# Antibody variants against a DUF2187 domain-containing protein

The binder covers a patch of strands and loops on a DUF2187 domain-containing protein from Erysipelotrichaceae, with helical segments along one side. Arginine and lysine side chains make the patch basic, and aromatic and aliphatic residues lie among them.

Target sequence: MLMNRFNLGDIVYFIANGYHIREATVIRTGSGFCTIKFNDNETPAGTRVRVSKLFHTKQEAEVVVEKAHNTLLY

Starting antibody Fv: VH: QVQLVQSGAEVKKPGASVKVSCKASGYNFYNAYINWVRQAPGQGLEWMGEIDPGDDKAYYDEKFQGRVTMTRDTSISTAYMELSRLRSDDTAVYYCARADIDEPLFILYWGQGTTVTVSS VL: DIQMTQSPSFLSASVGDRVTITCRASQSVDDMLAWYQQKPEKAPKRLIYKATNLQSGVPSRFSGSGSGTEFTLTISSLQPEDFATYYCQQVYSDPWTFGQGTKLEIK

Folding the sequences together gives this model.
């Protein structure tokens, strides 16, 4: 049986354009995808993403951003 | 400005393999999926798969599972699609396409296409 | 897999006409649908994403509507540069399937 990695109401972190980590809330789950609503602005609509693009902690997302910075710039 | 520049046209025989490259510029290569979409002559668009350059994880349409490999080299911001055991109905234009960063499942930018001709 | 069926497959129209193209999904895709325009020997160009959002730089005569299983692309007053093939694509569940296309030709 497949288990969801994320649950409704979870606070998650998404890496946006330009290395920006954005905090969001999971508002829908299912089948390897989540719909998230960003907590850091007034945007009312959610967006659907693969669970592989979401992180439970900001620290996990920061590790990915750090690796990308070191790799892409050199 | 976002650019996706693909490798040049290829002529192959049945049974061979082809590897198409897609060099990305104008954005952080880690931040958007690269999709591969093909179009046979006179036909519609057919999604083949996508790769997440951040973790090297690829997702394939089941029709190509076992014949397609999508990879990337982050040091040169380049994605690759390799299709093996070619047959004549693999003749098509192959596009790489970058996902939208803000709506990450949607395609936004397309490469110029690479013509692959498979003939005896 | 979610099947996407466009109608009509072929459409002949005159400059100034209102044109409607329909895309039907075999199961609900919510608003996870995009429309593309493709001219001969060119890569596709995104017109609409998330069913109704007009892509930046696309003329306002293009609009998208629908949700769930039925979607419409409308061109309110057809221009000469609009003669092309149009595709819908769902991105609700992989594989990200395209419709078969609608070729729009000059009458």
């Amino acid at each position: 049986m497949l288990m969801n990695r994320f649950n409704l109401g979870d606070i998650v972190y998404f890496i946006a354009n330009g290395y920006h980590i954005r905090e969001a809330t999971v508002i829908r789950t299912g089948s390897g995808f989540c719909t998230i609503k960003f907590n850091d602005n007034e945007t009312p609509a959610g967006t659907r993403v693969r669970v592989s693009k979401l992180f439970h902690t900001k620290q996990e997302a920061e590790v990915v951003v750090e690796k990308a910075h070191n790799t892409l710039l050199y | 400005q976002v650019q996706l520049v693909q490798s040049g046209a290829e002529v192959k025989k049945p049974g061979a393999s082809v590897k198409v490259s897609c060099k990305a510029s104008g954005y952080n290569f880690y931040n958007a999926y690269i999709n591969w979409v093909r179009q046979a002559p006179g036909q519609g668009l057919e999604w083949m798969g996508e790769i997440d350059p951040g973790d090297d994880k690829a997702y394939y349409d089941e029709k190509f599972q076992g014949r397609v490999t999508m990879t990337r080299d982050t040091s040169i911001s380049t994605a690759y699609m390799e299709l093996s055991r070619l047959r004549s109905d693999d003749t098509a234009v192959y596009y790489c396409a970058r996902a939208d960063i803000d709506e990450p499942l949607f395609i936004l930018y397309w490469g110029q296409g690479t013509t692959v001709t498979v003939s005896s | 897999d979610i099947q996407m069926t466009q109608s009509p497959s072929f459409l002949s129209a005159s400059v100034g006409d209102r044109v409607t193209i329909t895309c039907r999904a075999s199961q609900s895709v919510d608003d996870m649908l995009a429309w593309y325009q493709q001219k001969p020997e060119k890569a596709p160009k995104r017109l609409i994403y998330k069913a109704t959002n007009l892509q930046s730089g696309v003329p306002s005569r293009f609009s998208g509507s629908g949700s769930g299983t039925e979607f419409t692309l409308t061109i309110s007053s057809l221009q000469p540069e609009d003669f092309a093939t149009y595709y819908c694509q769902q991105v609700y569940s992989d594989p990200w399937t395209f419709g078969q296309g609608t070729k729009l030709e000059i009458k």

Residues are numbered sequentially along each chain, and binder positions are marked VH or VL. Every complex here is a computed model, and every binding outcome is a prediction drawn from such models rather than a measurement.

In the starting design, VH E50 and VL D94 form salt bridges with target R50, while VH D52 pairs with target K53. CDR-H3 lies against the strands, and VL M32 and Y92 rest on target R48. Each mutant is compared with the baseline, the best design up to that point.

## 1. VH N28L, VH D52H and VH Y59F

Predicted affinity falls sharply with VH N28L, D52H and Y59F, and the edits are dropped. In the baseline, VH N28 hydrogen-bonds to target Y19, VH D52 pairs with target K53, and VH Y59 lies against target R50 while hydrogen-bonding to S52. The mutant cannot be placed reliably on the target. Each edit removes a polar group used at the interface, which may explain the loss, but their shares cannot be separated.

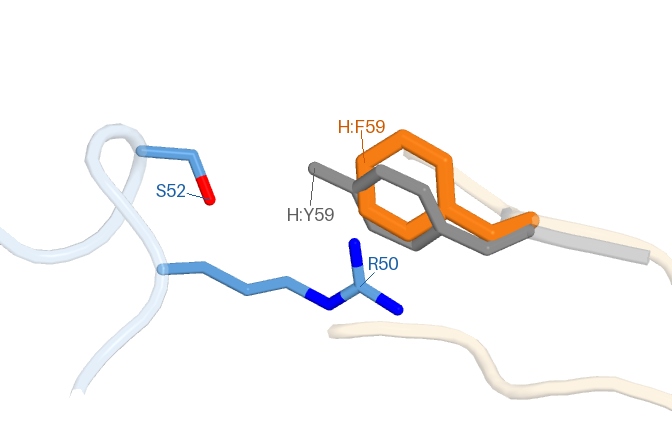
VH Y59F is laid onto the baseline pose, with the old side chain gray, the new one orange, and target R50 and S52 blue. Here and below, any dashes link polar atoms that lie close in one sampled model; the text goes by what most predictions agree on, which may be fewer bonds.

## 2. VH F29L, VH Y33P and VL Y92Q

The mutant carrying VH F29L, VH Y33P and VL Y92Q is expected to be a much weaker binder. Beforehand, VH F29 has no lasting target contact, VH Y33 leans on target R50 and K53, and VL Y92 holds target R48 through packing and a backbone hydrogen bond. The new pose is uncertain. Lost aromatic packing and a CDR-H1 distorted by proline are both plausible causes.

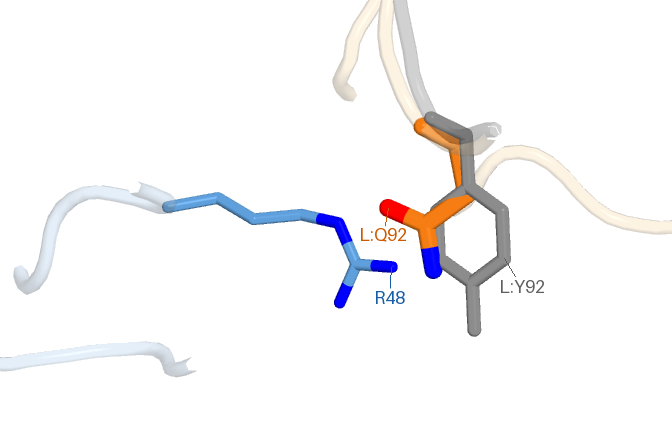
VL Y92Q is overlaid on the baseline pose beside target R48.

## 3. VH G54L

With VH G54L, predicted affinity rises. The CDR-H2 glycine makes no consistent contact, whereas leucine reaches V64 on a target helix. The gain probably comes from covering nonpolar surface that glycine leaves open. This mutant becomes the baseline.

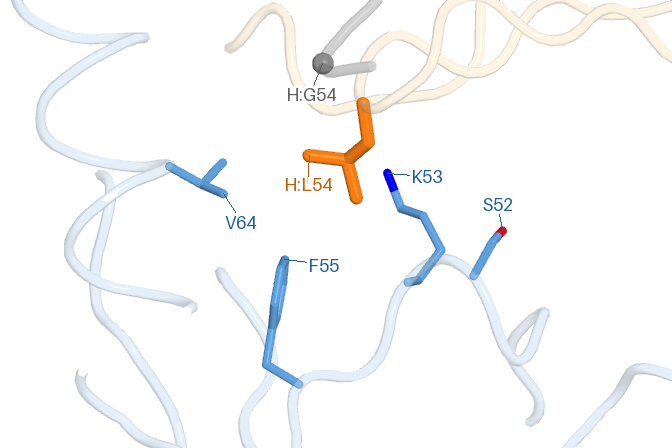
VH G54L is shown with target S52, K53, F55 and V64.

## 4. VH P104W

VH P104W brings a large decrease in predicted affinity. The CDR-H3 proline fits against target F14 and V49, and no dependable pose emerges with tryptophan. The indole may be too large for this site, and the loop may also need the backbone constraint that proline supplies.

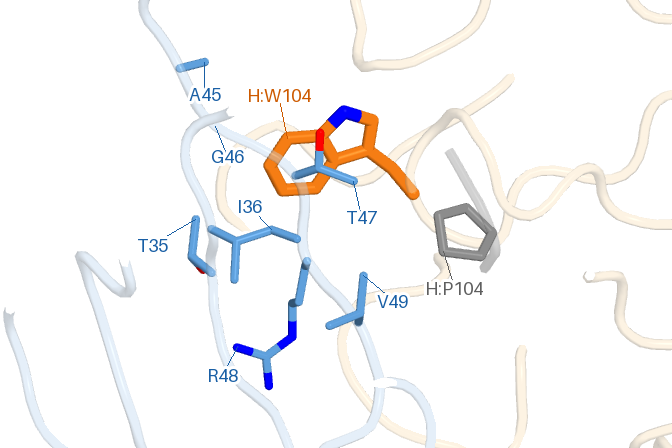
VH P104W is laid onto the baseline pose near target T35, I36 and A45 through V49.

## 5. VH N28Q, VH E103R and VL D94Q

Combining VH N28Q, VH E103R and VL D94Q makes predicted affinity fall steeply. VH position 28 only grazes the target before and after. VH E103 rests on target T47, which the arginine hardly reaches, and VL Q94 replaces the salt bridge to target R50 with a hydrogen bond. Removing acids and adding a positive charge likely suits this basic surface poorly, although no single edit can be blamed.

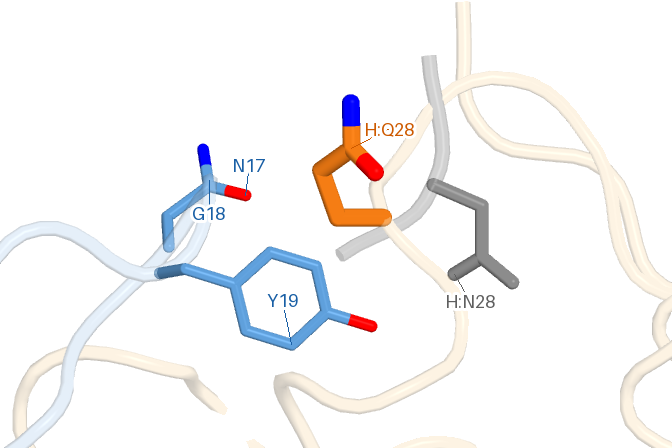
VH N28Q appears near target N17, G18 and Y19, with the old binder laid onto the new pose.

## 6. VL D30Y

Predicted affinity decreases greatly with VL D30Y. The CDR-L1 aspartate forms a salt bridge with target R28, which a neutral tyrosine cannot reproduce. Loss of that pairing is a reasonable explanation, though the mutant's pose is too uncertain to show what the ring does.

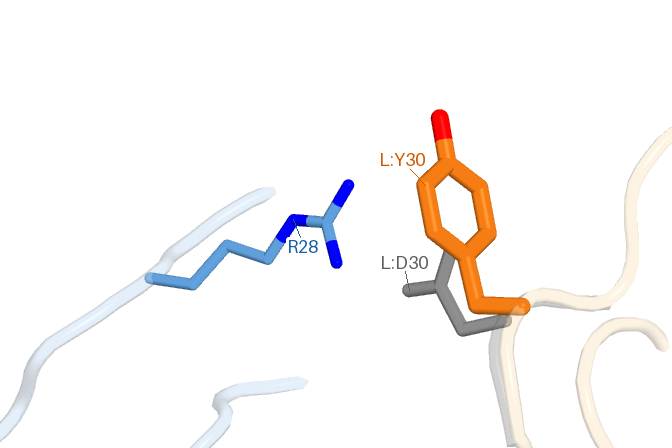
VL D30Y is superimposed on the baseline pose next to target R28.

## 7. VH N31V, VH Y59E and VL D30Y

Together, VH N31V, VH Y59E and VL D30Y are expected to give a weaker binder. VH N31 only brushes target I15 and K53, while valine settles against target N17. VH E59 retains contact with target R50, and VL Y30 lies on target R28 without the former salt bridge. Elsewhere, VH D55 gains a salt bridge to target K53 and VH Y33 leaves target R50. The fall is smaller than with VL D30Y alone, suggesting that one or both VH edits partly compensate.

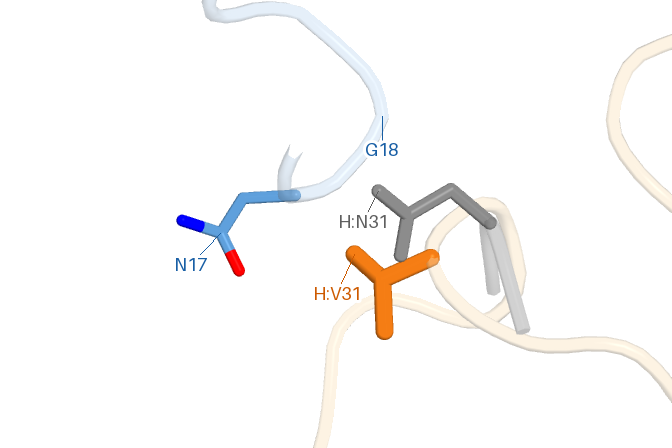
VH N31V is drawn with target N17 and G18, the old binder overlaid on the new pose.

## 8. VH L105F

With VH L105F, predicted affinity falls a long way. The CDR-H3 leucine sits against target F33 and R48. Phenylalanine keeps these partners and adds target V49 and R50, while VH Y30 loses its packing against target A68. The added local contacts do not explain the result, though the ring may shift how the binder sits.

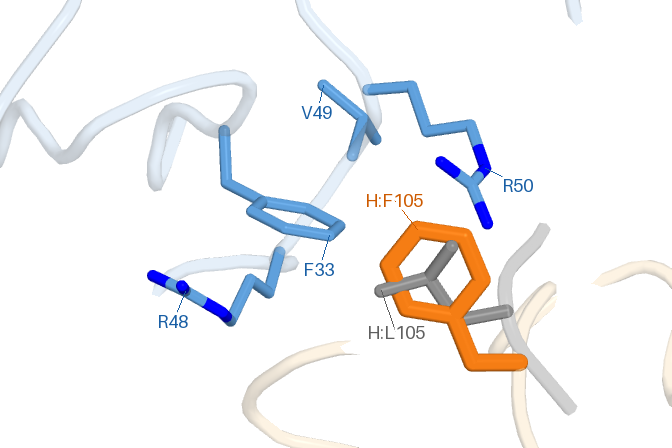
VH L105F is shown among target F33, R48, V49 and R50.

## 9. VH N31A

Predicted affinity increases with VH N31A. In place of asparagine's glancing contact with target I15 and K53, alanine packs against target N17, and nearby VH N28 gains a hydrogen bond to the backbone of that same residue. A compact nonpolar side chain seems to let CDR-H1 settle onto this target loop, consistent with the contact valine makes in mutant 7. The edit joins VH G54L in the baseline.

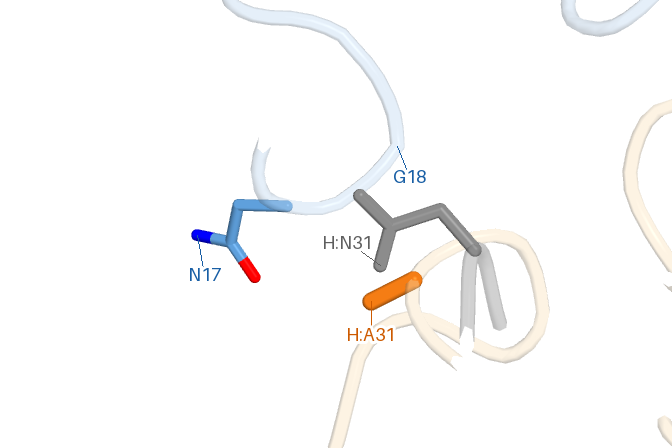
VH N31A appears beside target N17 and G18, with the old binder placed on the new pose.

## 10. VH Y33F

VH Y33F leaves predicted affinity about the same and is not kept. Either ring lies against target R50 and K53, so the tyrosine hydroxyl appears dispensable. VL W96 loses its contact with target R50 at no evident cost.

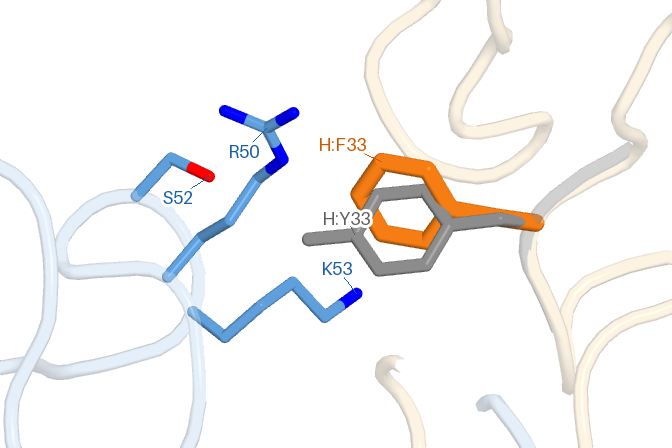
VH Y33F is shown with target R50, S52 and K53.

## 11. VH L105Y

The VH L105Y mutant is expected to be a weaker binder. Tyrosine keeps target F33, trades R48 for V49 and R50, and hydrogen-bonds to the R50 backbone. CDR-H2 gains contacts with target G18 and K53, including a salt bridge from VH D55. However, VH Y33 comes away from target R50 and K53, and VL W96 from R50. As with phenylalanine, an aromatic ring here seems to make its contacts at the expense of others.

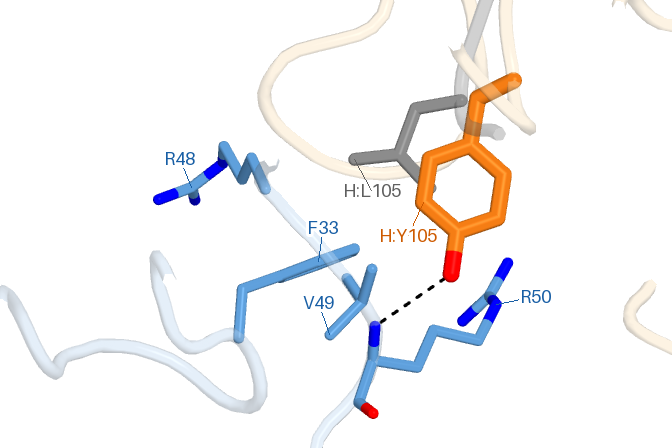
VH L105Y is drawn among target F33, R48, V49 and R50.

## 12. VH Y33D, VH A58T and VL W96H

Predicted affinity rises with VH Y33D, VH A58T and VL W96H. VH D33 exchanges ring packing on target R50 and K53 for a salt bridge with K53. VH position 58 has no regular target contact in either form, and VL H96 only skims target F33 and R50, where tryptophan packs. Meanwhile VH K57 meets target S52, and VH P104 loses contact with target T47. The new charge pair is a plausible source of the gain, but none of these edits is tested alone. All three enter the baseline.

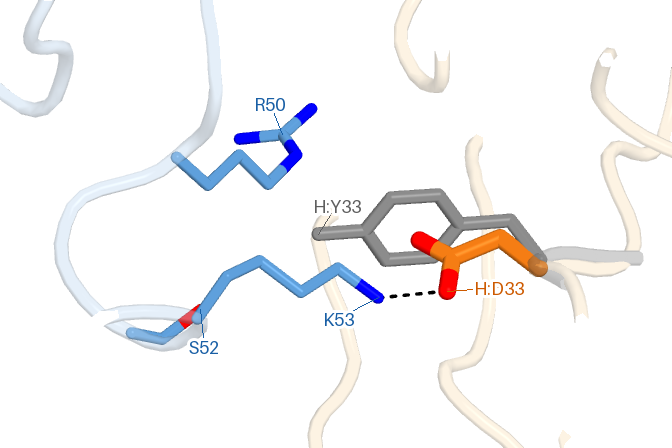
VH Y33D appears with target R50, S52 and K53.

## 13. VH Y30F

With VH Y30F, predicted affinity is essentially unchanged. Tyrosine rests on target A68 and hydrogen-bonds to its backbone, while phenylalanine gives up that bond and touches both A68 and H69. The bond may contribute little, or the added packing may offset its loss. The baseline keeps tyrosine.

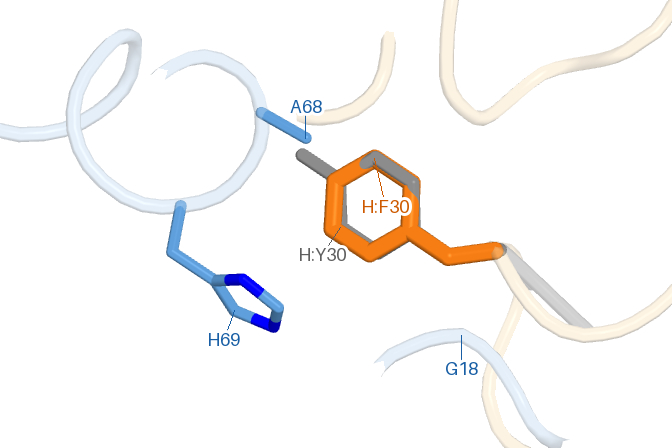
VH Y30F is shown near target G18, A68 and H69.

## 14. VL Y92F

VL Y92F is expected to bind about as well as the baseline and is not adopted. Both the packing and the backbone hydrogen bond with target R48 persist, which suggests that this CDR-L3 position has no need for the hydroxyl.

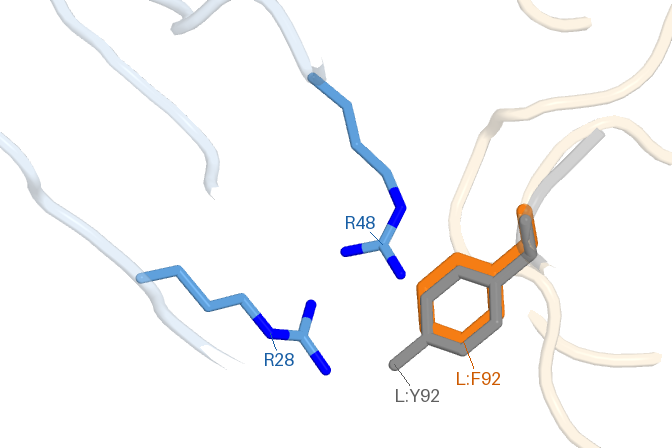
VL Y92F is drawn beside target R28 and R48.

## 15. VH L105V

Predicted affinity holds roughly level with VH L105V. Leucine contacts target F33, R48 and V49 in this baseline. Valine retains only F33, which VL D94 now also touches. Set beside the aromatic mutants, this suggests that the site accepts a smaller side chain more readily than a larger one. Leucine stays.

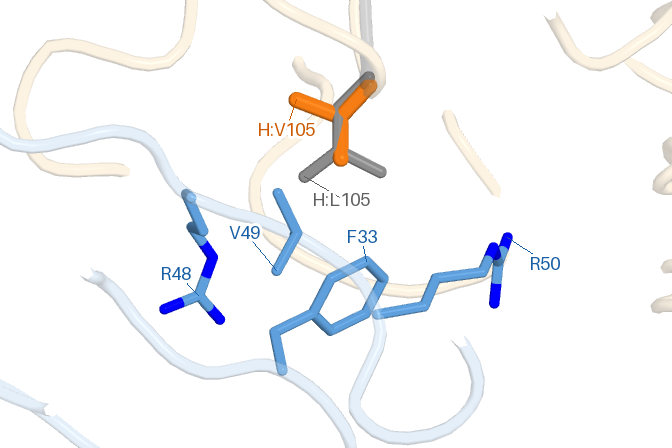
VH L105V appears among target F33, R48, V49 and R50.

## 16. VH Y30L

VH Y30L makes little difference to predicted affinity and is not carried forward. Leucine still lies against target A68 but lacks the backbone hydrogen bond. Together with VH Y30F, this implies that nonpolar contact with the helix is enough, with or without a ring.

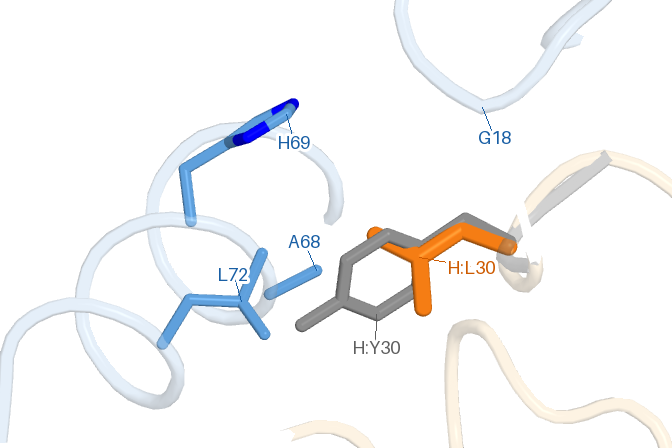
VH Y30L is shown with target G18, A68, H69 and L72.

## 17. VL S93R

With VL S93R, predicted affinity stays about where it is. Serine makes only faint contact with target F33, whereas arginine hydrogen-bonds to target S31. The cost of ordering a long, positive side chain near a basic surface may cancel the benefit. The baseline is unchanged.

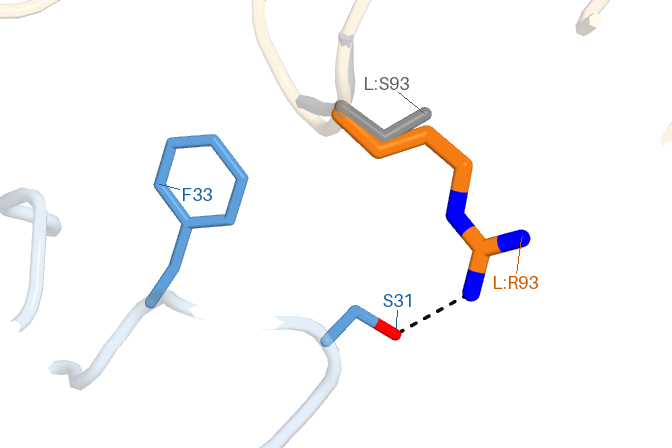
VL S93R is drawn near target S31 and F33.

## The best design and what the target favors

Mutant 12 is the best design overall and is expected to be a much stronger binder than the start. It carries VH N31A, Y33D, G54L and A58T together with VL W96H, and its interface is modeled with confidence.

Final sequence: VH: QVQLVQSGAEVKKPGASVKVSCKASGYNFYAADINWVRQAPGQGLEWMGEIDPLDDKTYYDEKFQGRVTMTRDTSISTAYMELSRLRSDDTAVYYCARADIDEPLFILYWGQGTTVTVSS VL: DIQMTQSPSFLSASVGDRVTITCRASQSVDDMLAWYQQKPEKAPKRLIYKATNLQSGVPSRFSGSGSGTEFTLTISSLQPEDFATYYCQQVYSDPHTFGQGTKLEIK

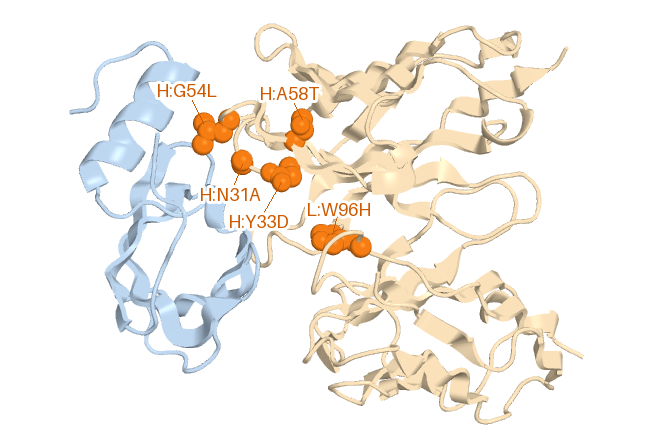
The final complex shows the target in pale blue and the binder in pale orange, with side chains that differ from the start as orange spheres.

The predictions favor acidic side chains facing the target's basic ones: VL D30 at R28, VH E50 and VL D94 at R50, and VH D33 and D52 at K53. Only VL D30 is tested by a single edit, so the case for the others rests on modeled contacts and, for some, combined edits.

Around these charges, the models favor nonpolar side chains sized to their sites. These include leucine at VH 54 against target I15 and V64, alanine at VH 31 against target N17, proline at VH 104 against target V49, and leucine or valine at VH 105 against target F33. Tyrosine or phenylalanine serves at VL 92 beside target R48, and VH 30 accepts either of them or leucine against target A68.

The predictions argue against tryptophan at VH 104, aromatic rings at VH 105, and removal of the acids that pair with the target. An added contact does not by itself mean higher predicted affinity, particularly when neighboring contacts are lost along with it.